# Sequential edits to a minibinder against a phage tail assembly protein

The target was a phage tail assembly protein from Alphaproteobacteria, possibly a single domain of it.

Target sequence: MENAKNPAWLVENEDGSITVNYETRPPKIDGTDVKSLKMREPFVEDQLAADRASSNSAEAEITLISNLCEISPEAVRGLTMRQYSRLQTALSVFIG

Starting binder, 93 residues: SQREALERVLRNEYVRRALEVLRRMSEIAGVSEEEYRFARRAALAALLDVADDEDGLYAQAKYTLKLFFFMYARRVDEETRERVRRVLEEFLQ

Predicted starting complex, target first:
Amino acid sequence: MENAKNPAWLVENEDGSITVNYETRPPKIDGTDVKSLKMREPFVEDQLAADRASSNSAEAEITLISNLCEISPEAVRGLTMRQYSRLQTALSVFIG
Amino acid sequence: SQREALERVLRNEYVRRALEVLRRMSEIAGVSEEEYRFARRAALAALLDVADDEDGLYAQAKYTLKLFFFMYARRVDEETRERVRRVLEEFLQ
């Protein structure tokens, strides 16, 4: 049985990155409403670097997402849980 | 209301099963209660985002568990990681 398709707010780009769209309640990052975030495809080194940054798995996940989306860890921590969960979904698509 | 949406999500049998699996995986992996609570809150937020879409709930529950396995079961020995993987695979069929 096939898996359900990606949510409408998640776009897999031709270059291998994923764009997460925020059609409502966009995150405010550095004082600016951000309507989308682009997550690049993770390399093995990205995972290893996140693991070295923290032994806490939630903190390592935040670090990984921060690096892949090119926003500060502070910006990631400032997201609502719904905003953050969309980035988790994008990461899970890469993991496949 | 948000409370009503949460109640609808938690009444879904597949969602309840997925959350039970999340707890089992966390116990086997030995993650801290803090890590488990964060993962559970994030999972609920993702499910609330698609609360009115039953197919969306199925997909999101699977994403939640796959991500948990990937991010939270990396630091355990291989035997433990395999035990967590089997719990996940049983749910995914």

Everything said here about structure and binding was computed, and none of it was measured in the laboratory.

## Step 1: E35R/R41A

The first edit, E35R/R41A, changed two positions on binder helix 3, with the starting design as the reference. One would expect this variant to bind the target far more weakly than the reference. In the reference, binder Glu35 lay against target Asn56 and hydrogen-bonded to Ser57, through both its side chain and its backbone. Arg35 gave up all of this and rested on target Ala58 instead. Position 41 sat at the margin near target Met81 before and after. The lost hydrogen bonds at Ser57 probably mattered, though the two edits were not separated. The reference was unchanged.

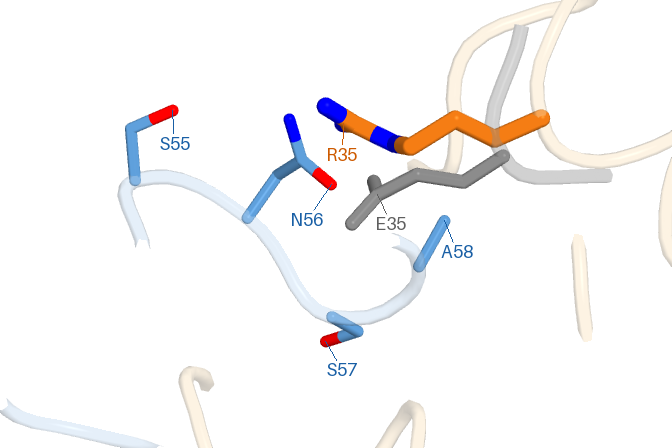
Close-up of E35R, with the old side chain in gray, the new one in orange and target residues Ser55, Asn56, Ser57 and Ala58 in blue. Throughout, dashed lines are the polar contacts of just the one model drawn; the description keeps to bonds found in a majority of the models.

## Step 2: R41M/Y72L

The next step tried R41M/Y72L, on binder helices 3 and 4; predicted binding to the target dropped. Binder Tyr72 had covered target Ser57 and Ala58, whereas Leu72 kept only a marginal touch on Ser57. Met41, like Arg41 before it, stayed at the edge of target Met81. A likely reason is that leucine, smaller than tyrosine and not aromatic, filled less of the space beside Ser57 and Ala58, but the paired edit leaves this open. The starting design remained the reference.

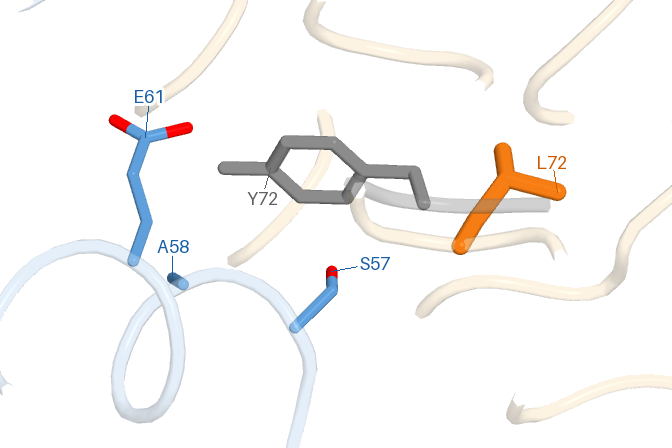
Close-up of Y72L, showing target residues Ser57, Ala58 and Glu61.

## Step 3: L67F/Y72F

After L67F/Y72F, both on binder helix 4, the modelled affinity for the target was lower. Phe67 kept the contacts of Leu67 with target Gln88 and Leu91 and added one with Glu61. Phe72, however, lost the contact of Tyr72 with target Ala58 and kept only a slight one with Ser57. Elsewhere, binder Glu35 lost its side-chain hydrogen bond to Ser57. The weakened contact at position 72 may have outweighed the gain at 67, although the pair cannot be divided. Neither edit was carried forward.

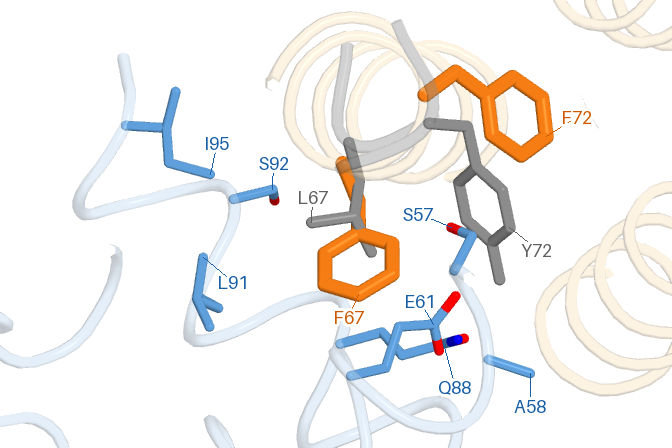
Close-up of L67F and Y72F, showing target residues Ser57, Ala58, Glu61, Gln88, Leu91, Ser92 and Ile95.

## Step 4: R74M

R74M, a single edit in the loop after binder helix 4, came next. One would expect this variant to bind the target much more weakly than the reference. Binder Arg74 had formed a salt bridge with target Asp51 and lain against Gln47. Met74 held no lasting contact with the target, and binder Tyr72 lost its hold on Ala58 as well. Methionine carries no charge to pair with Asp51, which probably accounts for much of the loss. The reference stayed as it was.

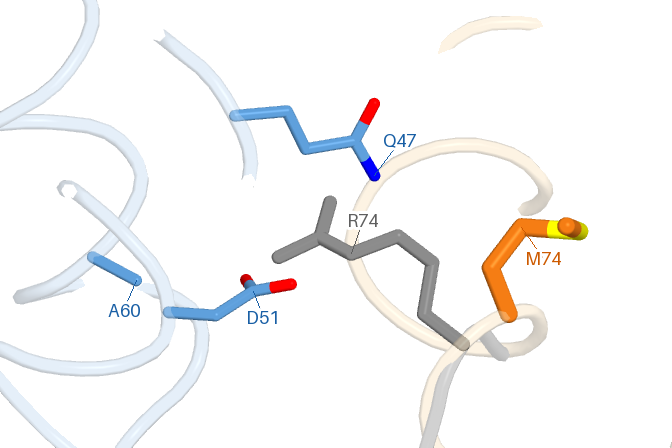
Close-up of R74M, showing target residues Gln47, Asp51 and Ala60.

## Step 5: L67Q

This step tried L67Q, on binder helix 4; predicted binding to the target fell by a large margin. Binder Leu67 had rested on target Gln88 and Leu91. Gln67 stayed against Gln88 and gained a hydrogen bond to Glu61, but its contact with Leu91 was gone. Binder Lys66 also picked up a salt bridge with target Glu2. These polar gains evidently did not compensate in the model, probably because a polar side chain suits the greasy surface of Leu91 poorly. The starting design was still the reference.

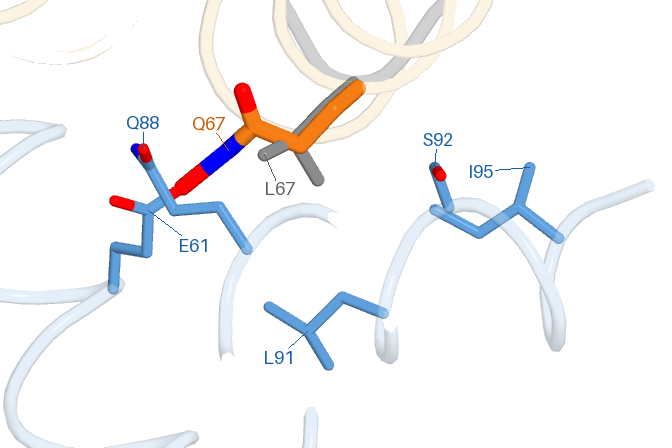
Close-up of L67Q, showing target residues Glu61, Gln88, Leu91, Ser92 and Ile95.

## Step 6: D55K

After D55K, at the beginning of binder helix 4, the predicted affinity for the target was about the same. Neither Asp55 nor Lys55 made a lasting contact with the target, and no other contact changed. The edit reversed the charge of the side chain, yet it did so away from the interface, which plausibly explains the flat result. The edit was not kept.

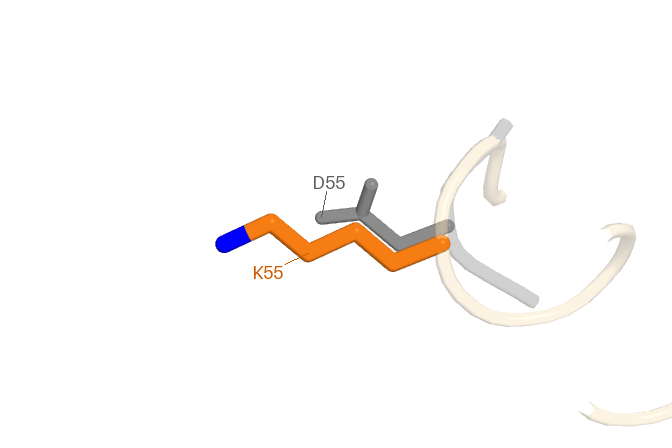
Close-up of D55K, with no target residue close enough to be drawn.

## Step 7: D49K

D49K reversed a charge on binder helix 3. One would expect this variant to bind the target far more weakly than the reference. Binder Asp49 had formed a salt bridge with target Arg86 and a hydrogen bond to Trp9. Lys49 lost both. It hydrogen-bonded instead to Ser85 and to the backbone of Arg82, but its positive charge now sat close to that of Arg86. Repulsion in place of attraction is the likely cause of the loss. The starting design remained the reference.

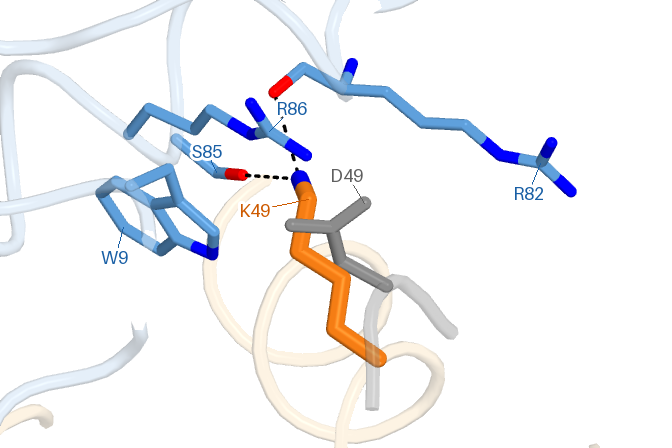
Close-up of D49K, showing target residues Trp9, Arg82, Ser85 and Arg86.

## Step 8: Y63R

The edit tried here was Y63R, on binder helix 4; predicted binding to the target rose. Binder Tyr63 had hydrogen-bonded to target Asn6 and lain against Thr89, Ser92 and Val93. Arg63 kept only Thr89 and Ser92, while binder Asp49 gained a contact with target Arg82. On this count the arginine did less than the tyrosine, so the contacts do not explain the improvement. The Y63R design became the new reference.

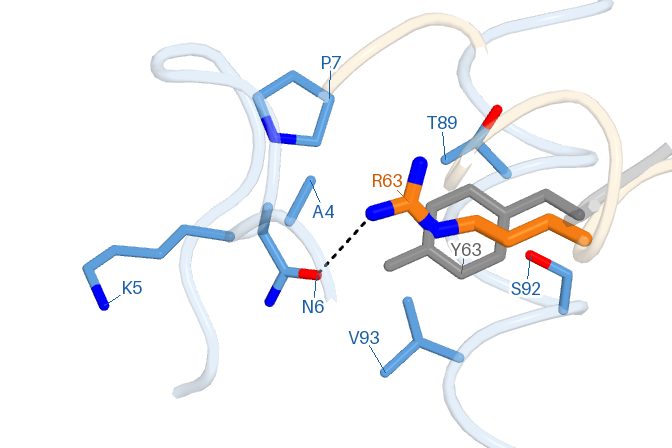
Close-up of Y63R, showing target residues Ala4, Lys5, Asn6, Pro7, Thr89, Ser92 and Val93.

## Step 9: G56L/Q93S

After G56L/Q93S, the predicted affinity for the target was higher. The first edit lay near the start of binder helix 4 and the second at the binder's final residue. Gly56, which has no side chain, had made no lasting contact; Leu56 settled against target Lys5 and Pro7. Position 93 did not engage the target before or after. The new nonpolar contact with Pro7 may have helped, but the edits were made together and neither can be given the credit. Both were carried forward, alongside Arg63, in the new reference.

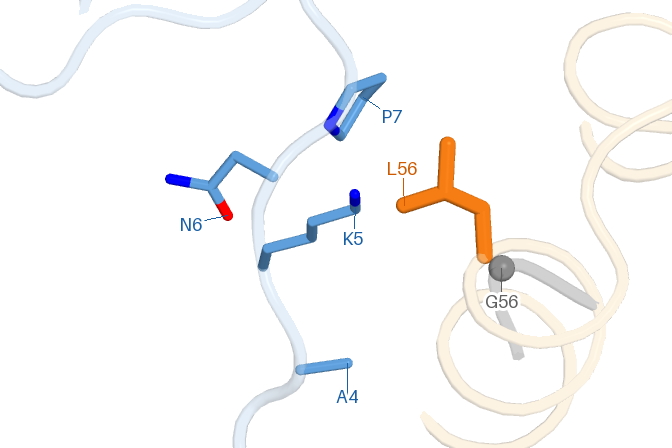
Close-up of G56L, showing target residues Ala4, Lys5, Asn6 and Pro7.

## Step 10: F70Y

F70Y added a hydroxyl group to an aromatic side chain on binder helix 4. One would expect this variant to bind the target about as tightly as the reference. Binder Phe70 lay against target Gln47 and Ile95. Tyr70 kept both contacts and gained a hydrogen bond to Gln47. The extra bond brought no predicted benefit, perhaps because the hydroxyl group also prefers water. Phe70 was retained in the reference.

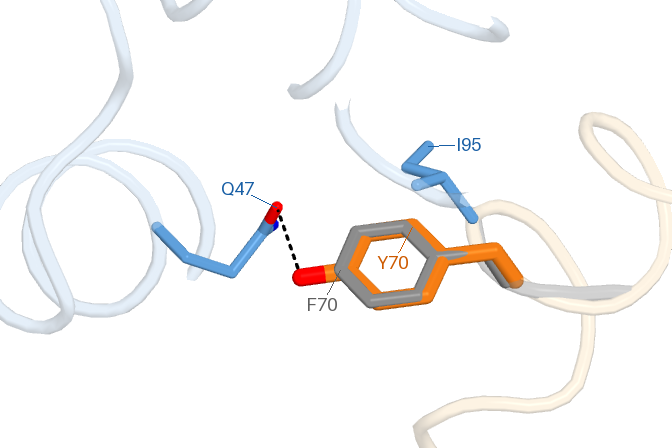
Close-up of F70Y, showing target residues Gln47 and Ile95.

## Step 11: E35Q

This step tried E35Q, on binder helix 3; predicted binding to the target held roughly steady. Gln35 stayed against target Asn56 and hydrogen-bonded to the backbone of Ser57 and Ala58, though it lost the bond to the Ser57 side chain. Elsewhere, binder Arg75 lost its salt bridge with target Asp51, while Arg63 gained a hydrogen bond to the backbone of Lys5. Glutamine is neutral but still polar, which suggests that hydrogen bonding matters more here than negative charge. Glu35 stayed in the reference.

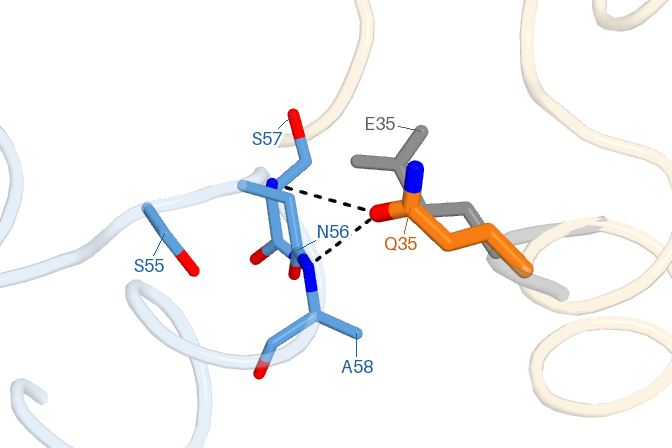
Close-up of E35Q, showing target residues Ser55, Asn56, Ser57 and Ala58.

## Step 12: L48I/M71W

After L48I/M71W, on binder helices 3 and 4, the modelled affinity for the target was about the same. Position 48 stayed at the margin near target Arg82. Binder Met71 had touched target Glu61 and Leu64; the larger Trp71 also reached Gln47, Ala50, Ser57 and Ala60, and hydrogen-bonded to the backbone of Ser57. Meanwhile, binder Asp49, Leu67 and Phe70 each lost a contact, with target Arg82, Ser92 and Gln47 respectively. Those losses may have offset the tryptophan's gains. The reference did not change.

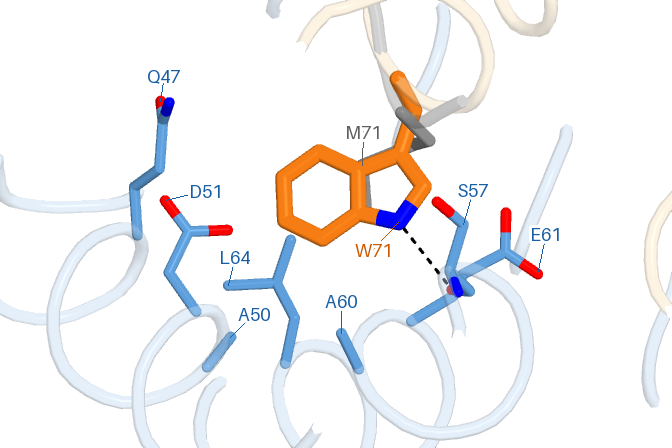
Close-up of M71W, showing target residues Gln47, Ala50, Asp51, Ser57, Ala60, Glu61 and Leu64.

## Step 13: R41I/F70Y

R41I/F70Y paired a new edit on binder helix 3 with one already seen on helix 4. One would expect this variant to bind the target about as tightly as the reference. Ile41 lay against target Met81, as Arg41 had. Tyr70 again kept Gln47 and Ile95 and added the hydrogen bond to Gln47. With the same target neighbors held at both positions, a level result is unsurprising. Neither edit was adopted.

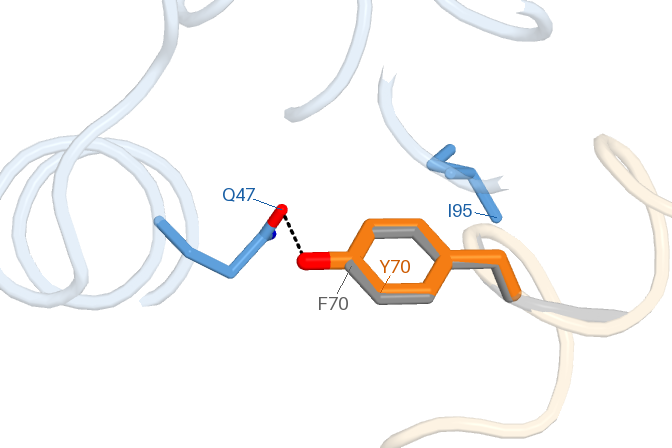
Close-up of F70Y, made together with R41I, showing target residues Gln47 and Ile95.

## Step 14: F38L/A59K

The edits tried here were F38L/A59K, on binder helices 3 and 4; predicted binding to the target stayed about level. Binder Phe38 had covered target Ala58, Met81 and Tyr84, whereas the smaller Leu38 held only Met81. Lys59, in place of an alanine at the margin, hydrogen-bonded to the backbone of target Lys5. The new bond may have made up for the thinner packing, but the pair hides the effect of each edit. The reference kept Phe38 and Ala59.

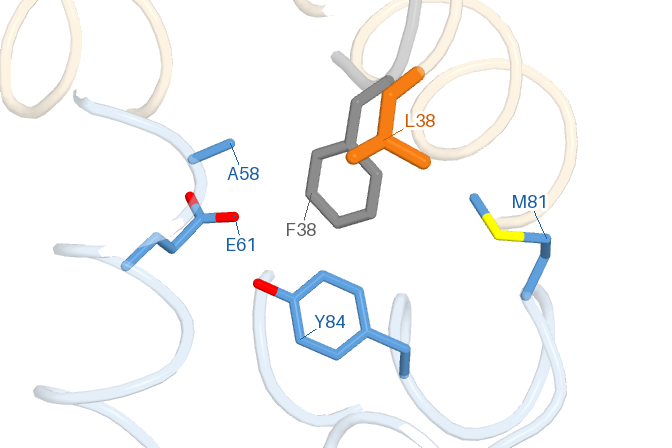
Close-up of F38L, showing target residues Ala58, Glu61, Met81 and Tyr84.

## Step 15: Q60G/R63M

After Q60G/R63M, both on binder helix 4, the predicted affinity for the target was lower. Binder Gln60 had hydrogen-bonded to target Thr89, and Gly60 made no lasting contact. Binder Arg63, which in this reference hydrogen-bonded to target Asn6 and touched Ser92, gave way to Met63, which lay against Ser92 and Val93. Two polar links were therefore lost for one nonpolar contact, a plausible reason for the drop, though the share of each edit is unknown. The reference held.

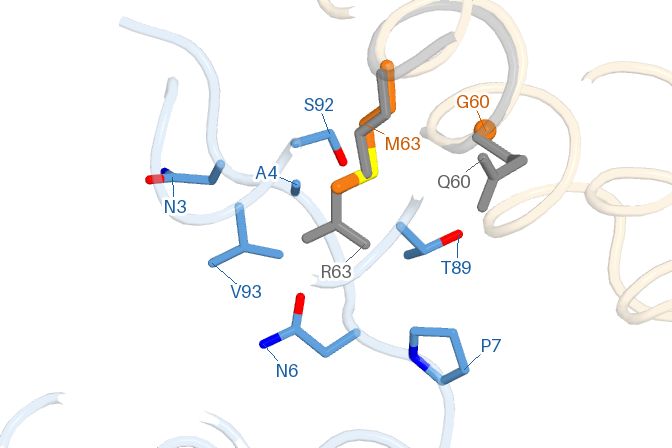
Close-up of R63M and Q60G, showing target residues Asn3, Ala4, Asn6, Pro7, Thr89, Ser92 and Val93.

## Step 16: R41Q/A42G

R41Q/A42G changed two neighbors on binder helix 3. One would expect this variant to bind the target about as tightly as the reference. Gln41 had a looser hold on target Met81 than Arg41. Gly42, like Ala42, made only slight contact with Met81, Ser85 and Gln88, and binder Phe38 gained a contact with target Ile62. Both edits altered side chains that contributed little at the interface, which fits the small effect. The reference was left as it stood.

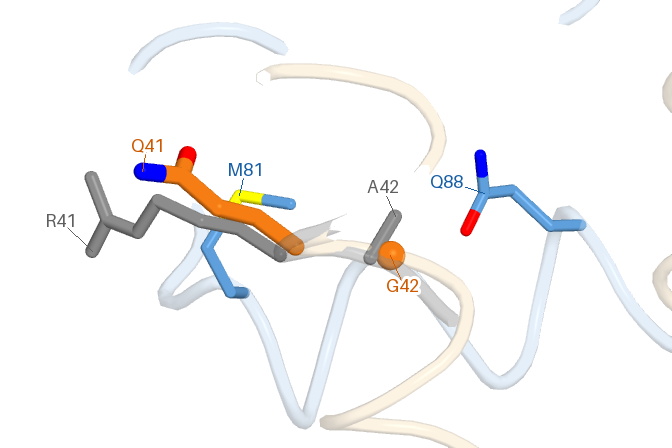
Close-up of A42G and R41Q, showing target residues Met81 and Gln88.

## Step 17: A42L

This step tried A42L, on binder helix 3; predicted binding to the target was much the same. Leu42 lay firmly against target Met81, Tyr84 and Gln88, where Ala42 had only grazed the surface. In exchange, binder Glu35 lost its side-chain hydrogen bond to target Ser57, Phe38 its contact with Tyr84, and Leu67 its contact with Ser92. The larger side chain may have gained locally what was lost around it. Ala42 remained in the reference.

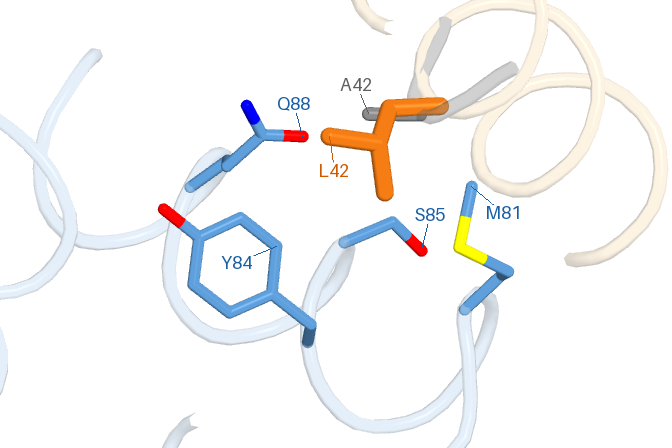
Close-up of A42L, showing target residues Met81, Tyr84, Ser85 and Gln88.

## Step 18: E35F

After E35F, on binder helix 3, the predicted affinity for the target was lower. Phe35 still lay against target Asn56, but both hydrogen bonds from Glu35 to Ser57 were gone. Binder Arg75 also moved its contact from Ser55 to Asn56. The phenylalanine side chain cannot replace those hydrogen bonds, which is the likely reason for the loss. The edit was not kept.

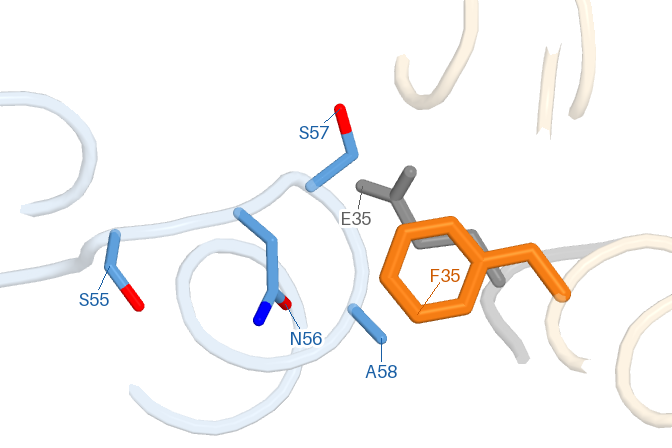
Close-up of E35F, showing target residues Ser55, Asn56, Ser57 and Ala58.

## The resulting design

The best design overall was therefore the reference set at G56L/Q93S, which also carried Y63R. Its predicted binding was far better than that of the starting design.

Final binder sequence: SQREALERVLRNEYVRRALEVLRRMSEIAGVSEEEYRFARRAALAALLDVADDEDLLYAQAKRTLKLFFFMYARRVDEETRERVRRVLEEFLS

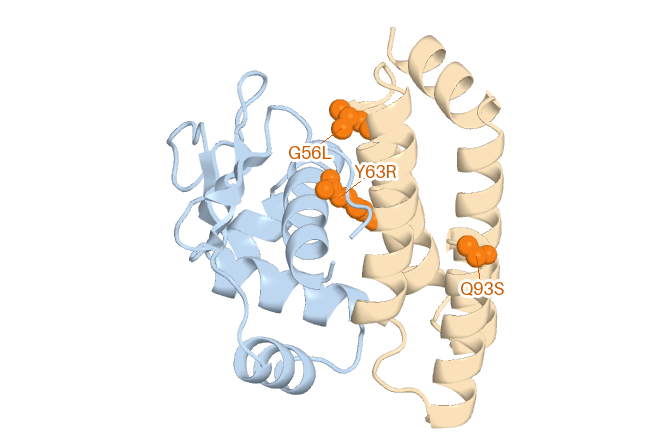
The whole final complex, with the target in pale blue, the binder in pale orange and the side chains that differ from the start as orange spheres.

## What this target wants from a binder

The predictions favor a binder that matches charge at two places. Binder position 49 should be acidic, to meet target Arg86 and Trp9, and position 74 should be basic, to meet Asp51; losing either charge was costly in single edits. Position 35 needs a polar side chain that can hydrogen-bond to target Ser57. Glutamate and glutamine served about equally, phenylalanine did worse, and arginine did much worse, though alongside R41A.

Between these points the model favors nonpolar contact. Leucine at position 67 suits target Leu91, and glutamine there was strongly disfavored. Tyrosine at 72 appears worth keeping against Ser57 and Ala58, but both replacements were tested only in pairs. An aromatic residue serves at 70, with or without a hydroxyl group.

Along target residues Asn6 to Pro7 and Thr89 to Ser92, arginine at 63 was favored over tyrosine for reasons the contacts do not show. Methionine there fared worse, but together with the loss of Gln60. Leucine at 56 is a promising partner for Pro7, with its benefit not separated from Q93S.

Positions 41 and 42 look tolerant, and larger side chains at 42 and 71 brought more contacts without better predicted binding. The main things to avoid are a positive charge facing Arg86, a polar group against Leu91, and any change that gives up the pairing with Asp51 or the hydrogen bonds to Ser57.